# Designing a minibinder for an SH3 domain-containing protein from Falsiroseomonas sp.

The target is an SH3 domain-containing protein from Falsiroseomonas sp.

Target sequence: AAAAAAAAAAAAAARPPEPGRPTSPPALPSTGSVTGLPLPRFASLRSDEVNMRVGPSTSYPIEWTFQRRDLPVQIIGEFQLWRRIRDADGAEGWVHSSTLAGRRTVLVRPAATPEATLRRRAEEAAAAVARIHPGVIARIRACDAGAPWCEVQVATHRGFLRRTELWGVGLEEEIK

Starting binder sequence: MKKEPIIYADYSYIITVLLDNGKILNFDVEAKGYETSKDPIERVKEKLKKEKGYKIIKITQFQPKLFIR

The two are predicted to dock like this:
Amino acid sequence: AAAAAAAAAAAAAARPPEPGRPTSPPALPSTGSVTGLPLPRFASLRSDEVNMRVGPSTSYPIEWTFQRRDLPVQIIGEFQLWRRIRDADGAEGWVHSSTLAGRRTVLVRPAATPEATLRRRAEEAAAAVARIHPGVIARIRACDAGAPWCEVQVATHRGFLRRTELWGVGLEEEIK
Amino acid sequence: MKKEPIIYADYSYIITVLLDNGKILNFDVEAKGYETSKDPIERVKEKLKKEKGYKIIKITQFQPKLFIR
Repeated sequence: AAAAAAAAAAAAAARPPEPGRPTSPPALPSTGSVTGLPLPRFASLRSDEVNMRVGPSTSYPIEWTFQRRDLPVQIIGEFQLWRRIRDADGAEGWVHSSTLAGRRTVLVRPAATPEATLRRRAEEAAAAVARIHPGVIARIRACDAGAPWCEVQVATHRGFLRRTELWGVGLEEEIK
Repeated sequence: MKKEPIIYADYSYIITVLLDNGKILNFDVEAKGYETSKDPIERVKEKLKKEKGYKIIKITQFQPKLFIR
């Protein structure tokens, strides 16, 4: 009994975090245990099919399948070849690292208005190129450090959107 | 002049459910871009409120259909 309890304690200490349940508040900034890269950090889905599992191996059941190439996600944990991710709606799970890309995309989600305006220049008074409804994905072309706008592409349209209307980019993050 | 295009997206999901009798059901559910993934899940739960027991065992989210008008 004592040996079994000690083994269970050692196994628990060595195991990855228990997945599946919504966790406490987002982790404080840290460094990924496998990659040395910052946590949390944004990425996107590379594959046309990504299985999100309750734990960091193929032995764990799949709870979500994303056929959402280019969907922005936030990497919040690392274990071997697996990454714990969180989407814009708070769904969390483990995906294989090969299904993620460093390509930066964002989800358009205006807080105070029913739409975001894609502007010709990075200023509020600039002419509108398009009106973008919530839920549309944009590819980031560039975000200058500290600037309130990012240059993006939405379908065939290029322009500028305010960072505060985007999920997938830090408020002061530079993207070259 | 308000001639600039409007770009929006509609989402679709398949929500897979296991009933207590072992039967597997798949629900095709659509959602607007302004909704979260919780909204289609709640709609499926509402359709299943008269079932004795069930478990959602998988959710598949598809590439949205993009519209420009």

All structures and binding outcomes here are computational estimates, and none has been measured.

## Tyr34Ser

Replacing the binder's Tyr34 with serine is computed to be strongly unfavorable. In the starting design, our first baseline, this loop tyrosine rests against the target's Pro134. Aromatic rings make good partners for proline, and serine probably leaves too little surface to do the same job. The mutant cannot be placed reliably on the target.

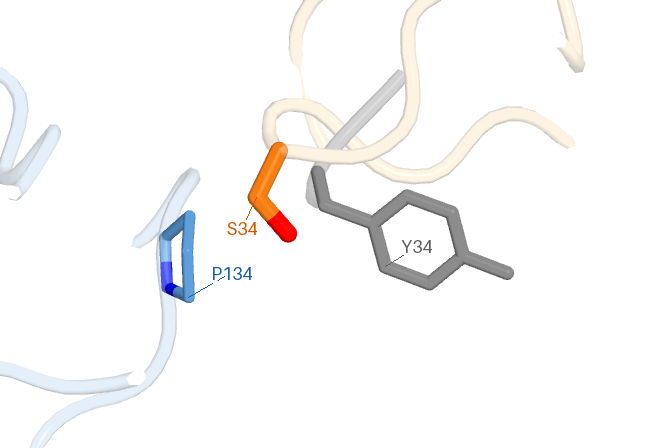
Tyr34Ser overlaid on the baseline pose near target Pro134, with the old side chain in gray, the new one in orange and target residues in blue. Throughout, dashed lines are the polar contacts of just the one model drawn; the text counts only contacts that most of the models share.

## Lys55Glu

The Lys55Glu mutant is computed to be neutral. Neither side chain holds a lasting contact with the target from this spot in the binder's third strand, which may be why the charge reversal matters so little. The baseline keeps its lysine.

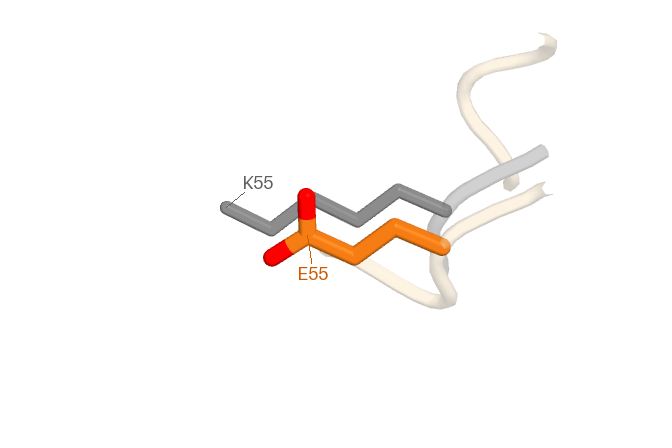
Lys55Glu, with no target residue near enough to be drawn.

## Ile59Glu

Further along that strand, Ile59Glu is computed to be unfavorable, and it is dropped. Both residues form backbone hydrogen bonds with the target's Glu63 and Thr65, and both touch its Trp64. The difference likely lies in the side chain: a compact hydrocarbon suits the tryptophan ring, while glutamate brings a negative charge close to Glu63.

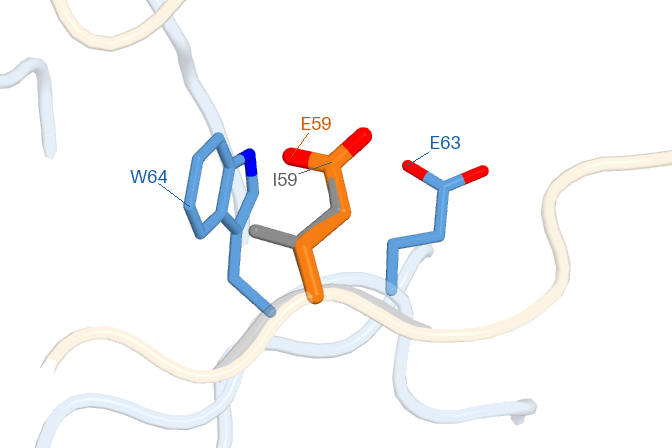
Ile59Glu beside target Glu63 and Trp64.

## Thr60Ile and Gln61His

Together, Thr60Ile and Gln61His are computed to be highly unfavorable. In the baseline, binder Thr60 lies against target Thr65. Binder Gln61 pairs its backbone with the target's Thr65 and Gln67, touches Phe66 and hydrogen bonds to Arg68. The mutant has no dependable bound arrangement, and this pair alone cannot tell us which replacement is responsible.

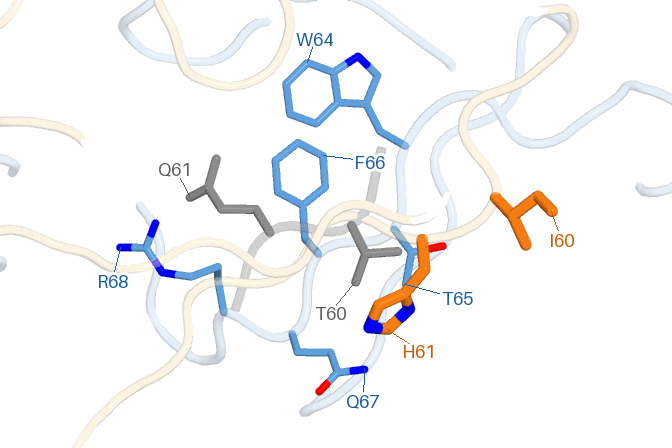
Thr60Ile and Gln61His overlaid on the baseline pose, along target Trp64 through Arg68.

## Phe67His

Phe67His is computed to be favorable and becomes the new baseline. This position in the binder's fourth strand makes no persistent contact with the target as either residue. Elsewhere, binder Gln61 loses touch with target Phe66, so the contacts do not explain the gain.

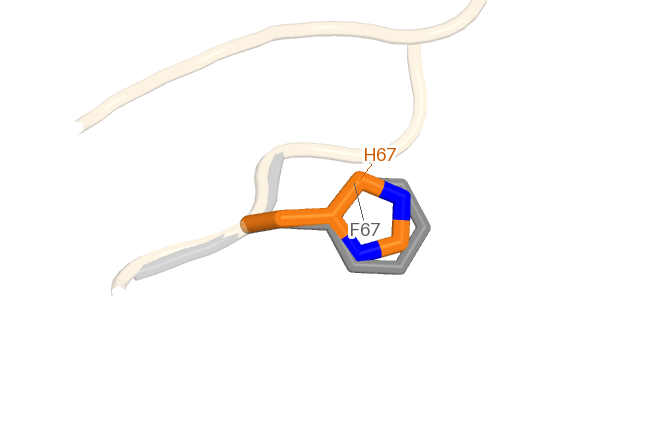
Phe67His, with no target residue close enough to show.

## Gln61Leu and Phe62Val

The mutant combining Gln61Leu with Phe62Val is computed to be favorable, and both replacements are carried forward. Binder Leu61 preserves the backbone pairing with target Thr65 and Gln67. It gives up the hydrogen bond to Arg68 but still leans on that residue, and it restores contact with Phe66, a natural partner for leucine. Binder Val62 only grazes target Gln67, where the phenylalanine had rested.

The binder's Tyr11 also leaves target Arg68 and adds hydrogen bonds to the backbone of Pro134 and Val136, while its Tyr13 reaches target Trp64. Any of these changes may help, and neither replacement can take the credit alone.

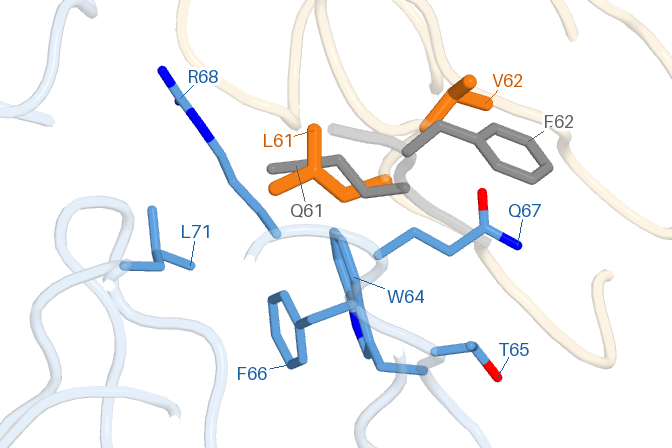
Gln61Leu and Phe62Val with target Trp64 through Arg68 and Leu71.

## Ile59Phe

An aromatic replacement, Ile59Phe, is computed to be unfavorable. The phenylalanine retains isoleucine's backbone bonds and its contact with target Trp64, and now presses on Glu63 too. Meanwhile, binder Tyr11 returns to target Arg68, releasing Pro134 and Val136. With glutamate also faring poorly here, the site seems to favor isoleucine's size and shape as well as its nonpolar character.

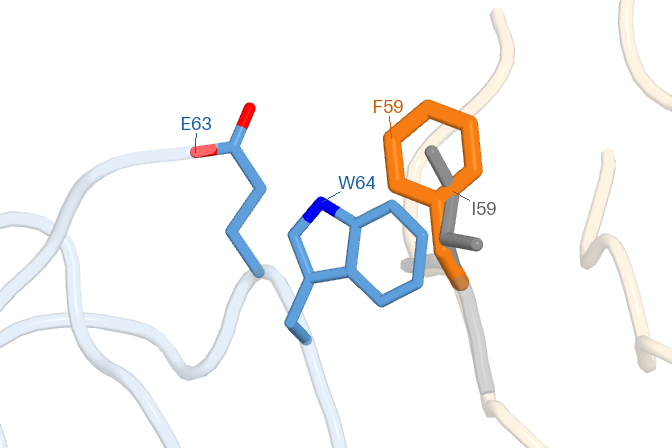
Ile59Phe next to target Glu63 and Trp64.

## Gln63Thr

Swapping the binder's Gln63 for threonine is computed to make no real difference. Both residues pair their backbone with target Gln67, and threonine trades glutamine's close packing there for another hydrogen bond to the target backbone. The main chain may be what matters most at this loop position. Gln63 stays.

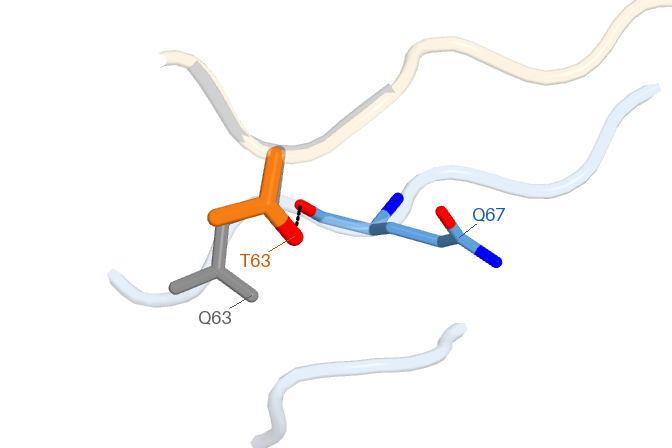
Gln63Thr beside target Gln67.

## Ile59Phe and Leu66Thr

Pairing Ile59Phe with Leu66Thr is computed to be unfavorable. Binder Phe59 again touches target Glu63 and Trp64. Binder Leu66 had a hydrophobic partner in target Val136, whereas the smaller, polar threonine just brushes Arg68. Binder Ala9 picks up Val136, but Tyr11 loses its bonds to that residue and Pro134. Since Ile59Phe is a setback by itself, the effect of Leu66Thr remains unclear.

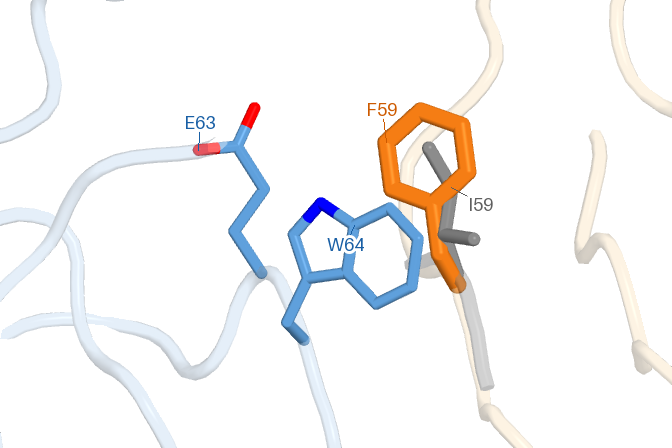
The Ile59Phe replacement in this double mutant, with target Glu63 and Trp64.

## Pro64Lys

For Pro64Lys, the result is computed to be strongly unfavorable. The binder's loop proline sits against target Arg68. With lysine there, the binder settles differently: Lys64 touches target Trp64, pairs its backbone with Thr65 and Gln67, and forms salt bridges with Asp87 and Asp89.

Those new contacts come at a price, as binder Ile7 leaves target His157 and binder Tyr11 lets go of Pro134 and Val136. Proline's rigidity may help hold the neighboring strand in register, and its inability to donate a backbone hydrogen bond may discourage this alternative pairing.

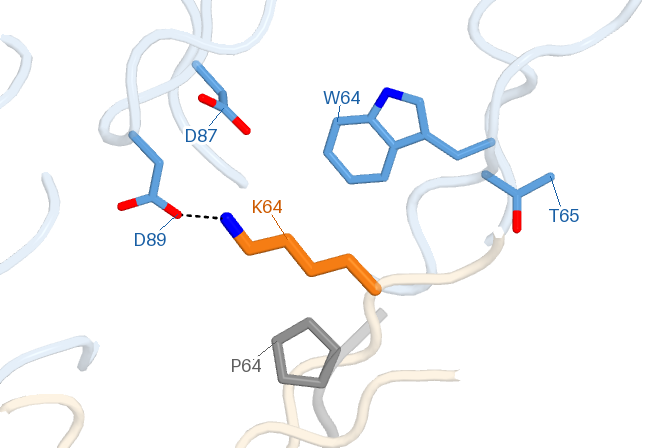
Pro64Lys with the old binder overlaid on the new pose, near target Trp64, Thr65, Asp87 and Asp89.

## Glu4Asp

Shortening the binder's Glu4 to aspartate is computed to be unfavorable. Glutamate lies along the target from Ala128 to Arg131 and forms a salt bridge with that arginine. Aspartate touches only Ala128, and binder Tyr11 again exchanges target Pro134 and Val136 for Arg68. The charge is unchanged, but holding it closer to the backbone may fit this largely nonpolar stretch poorly.

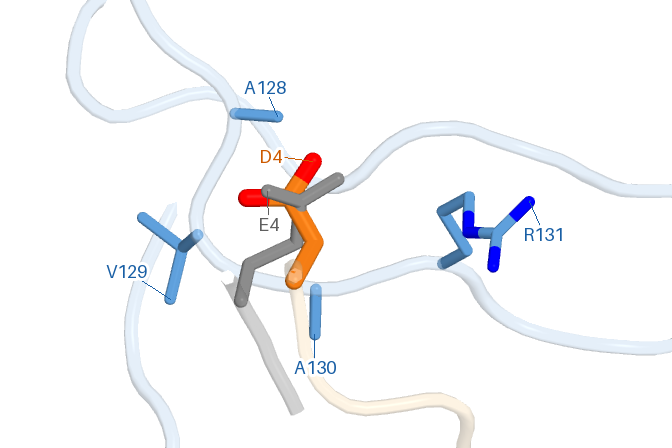
Glu4Asp alongside target Ala128, Val129, Ala130 and Arg131.

## Thr60Ile

On its own, Thr60Ile is computed to be severely unfavorable. Binder Thr60 nestles against target Thr65 and Gln67, and with isoleucine no trustworthy complex emerges. Both residues are branched and suit strands, so the likely trouble is extra bulk or the loss of a hydroxyl among polar neighbors. This replacement could be enough to account for the earlier result with Gln61His.

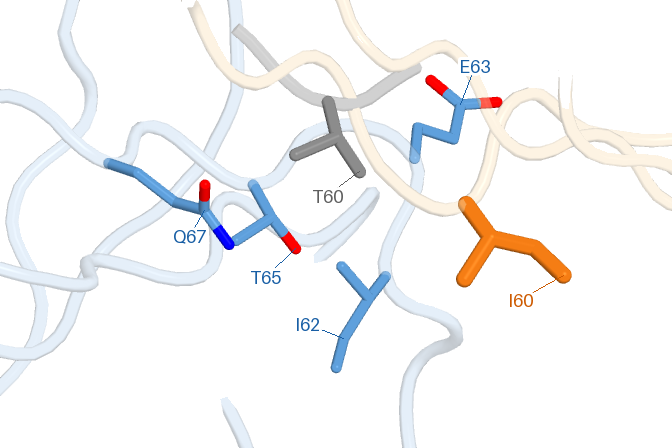
Thr60Ile overlaid on the baseline pose, with target Ile62, Glu63, Thr65 and Gln67.

## Lys38Pro and Pro64Lys

The combination of Lys38Pro and Pro64Lys is computed to be very unfavorable. Binder Lys38 sits in a helix without regularly touching the target, while binder Pro64 meets target Arg68. The mutant's placement is too uncertain to read contacts from. Proline can disturb a helix, but Pro64Lys is already costly alone, so Lys38Pro cannot be judged separately.

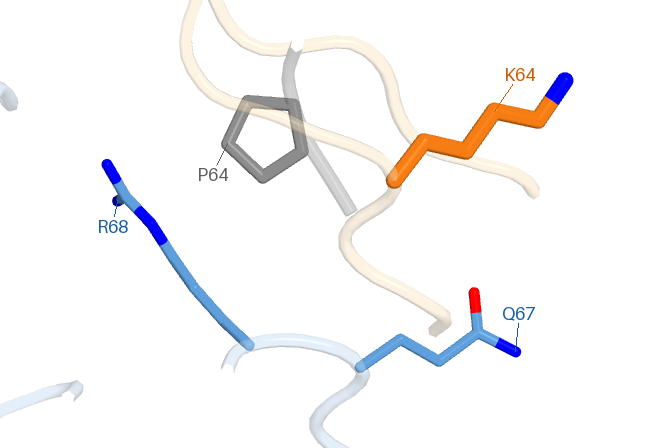
The Pro64Lys replacement in this double mutant, overlaid on the baseline pose near target Gln67 and Arg68.

## Lys23Glu and Pro64Lys

With Lys23Glu and Pro64Lys, the outcome is computed to be strongly unfavorable. Binder position 23, in the second strand, has no stable target partner before or after. The binder moves much as it does with Pro64Lys alone, with Lys64 pairing with target Thr65 and Gln67 and forming a salt bridge to Asp89. Binder Tyr11 loses its bonds to target Pro134 and Gly135. The resemblance points to Pro64Lys as the main cause.

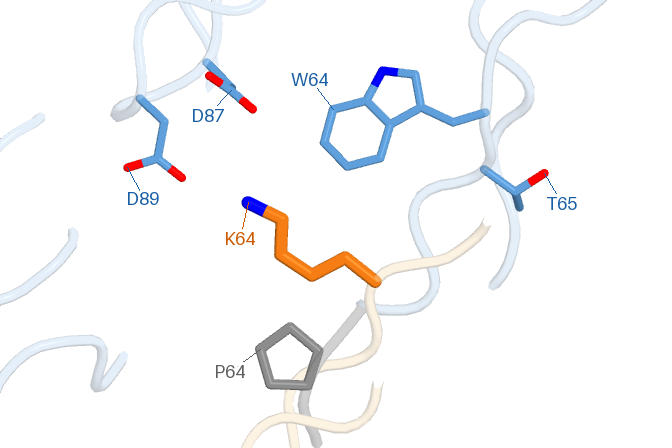
The Pro64Lys replacement with the old binder overlaid on this mutant's pose, near target Trp64, Thr65, Asp87 and Asp89.

## Pro5Thr and Leu61His

Introducing Pro5Thr and Leu61His is computed to be highly unfavorable. Binder Thr5 keeps the proline's contact with target Ala130 and its backbone bond to Arg131, and adds His157. Binder His61 keeps leucine's partners and adds target Trp64. Elsewhere, binder Tyr13 loses Trp64, and binder Lys58 loses a hydrogen bond to target Thr65. A looser loop or a polar ring beside target Phe66 could be at fault, but the two effects cannot be separated.

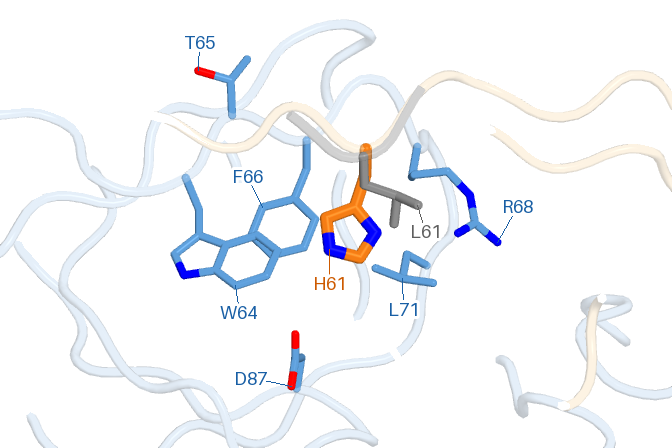
The Leu61His replacement in this double mutant, with target Trp64, Thr65, Phe66, Arg68, Leu71 and Asp87.

## Tyr11Met

Tyr11Met is computed to be strongly unfavorable. From the binder's first strand, Tyr11 rests on target Gly135 and hydrogen bonds to the backbone from Pro134 to Val136. Methionine has neither the flat ring nor the hydroxyl, which plausibly explains why the mutant finds no convincing position on the target.

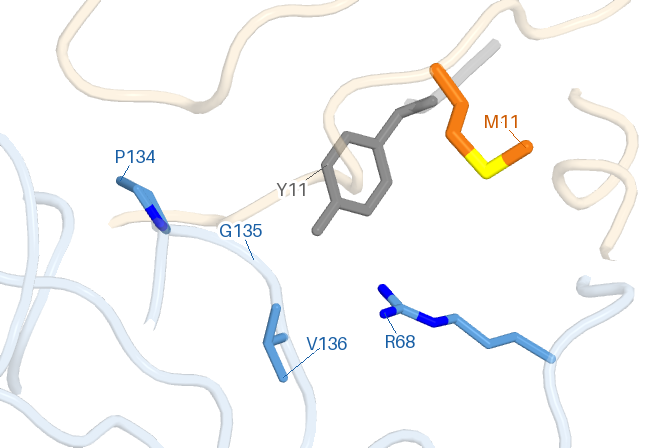
Tyr11Met overlaid on the baseline pose, with target Arg68, Pro134, Gly135 and Val136.

## Tyr11Asp

A charged replacement, Tyr11Asp, is computed to be very unfavorable. Once more, the bound structure cannot be modelled with confidence. Aspartate can accept hydrogen bonds, but it is probably too short to reach the target backbone around Gly135, and it cannot donate to a carbonyl as tyrosine can. Both Tyr11 mutants suggest a need for a long, rigid side chain with a polar tip.

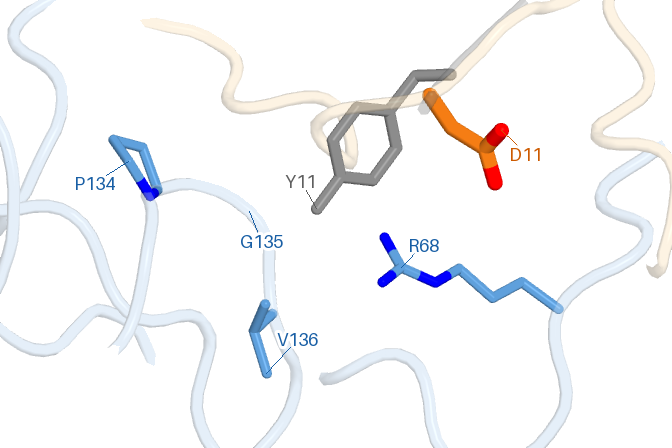
Tyr11Asp overlaid on the baseline pose, with target Arg68 and Pro134 through Val136.

## Glu4Ala

The effect of Glu4Ala is computed to be neutral, so the baseline stands. Alanine gives up the salt bridge and the contact with target Val129, yet still touches Ala128, Ala130 and Arg131. The salt bridge therefore appears dispensable. Staying close to this stretch of the target, as glutamate and alanine do and aspartate does not, may matter more.

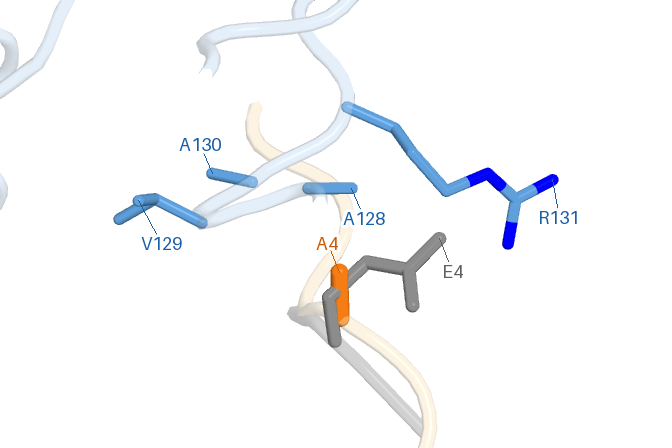
Glu4Ala alongside target Ala128 through Arg131.

## The final design

The best design carries Gln61Leu, Phe62Val and Phe67His. It is predicted to bind better than the starting design, and its interface is modelled with confidence.

Final binder sequence: MKKEPIIYADYSYIITVLLDNGKILNFDVEAKGYETSKDPIERVKEKLKKEKGYKIIKITLVQPKLHIR

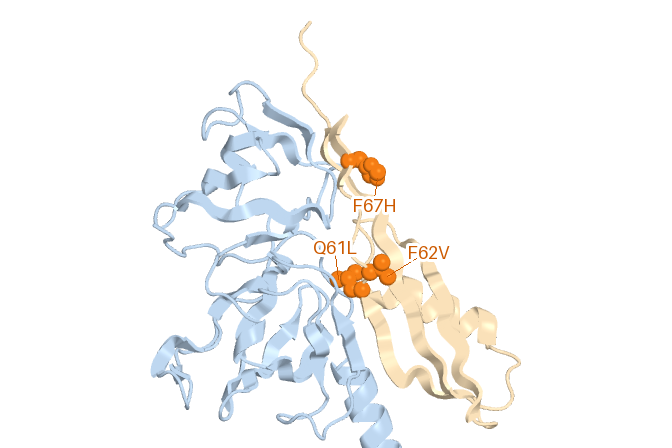
The whole final complex, with the target in pale blue, the binder in pale orange and side chains that differ from the start as orange spheres.

## What this target wants from a binder

The predictions favor backbone pairing with two stretches of the target. Binder Pro5 and Ile7 pair with target Arg131 and His133, with Ile7 also tucked against Ile132, Val136, Val154 and His157. Binder Ile59, Leu61 and Gln63 pair along target Glu63, Thr65 and Gln67.

Among side chains, they favor tyrosine at binder position 11 to bond with the target backbone around Gly135, and tyrosine at 34 to cover target Pro134. Position 59 prefers isoleucine beside target Trp64, position 60 a small polar threonine, and position 64 a rigid proline. Leucine at 61, against target Phe66, does well in combination with valine at 62. Histidine is favored at 67, though no direct contact explains why. There is room for glutamate or alanine at 4, lysine or glutamate at 55, and glutamine or threonine at 63.

The predictions argue against removing either of those tyrosines, and against glutamate or phenylalanine at 59, isoleucine at 60, lysine at 64 and aspartate at 4. They also advise caution over added contacts: a new salt bridge is a poor bargain if the rest of the binder has to move to make it.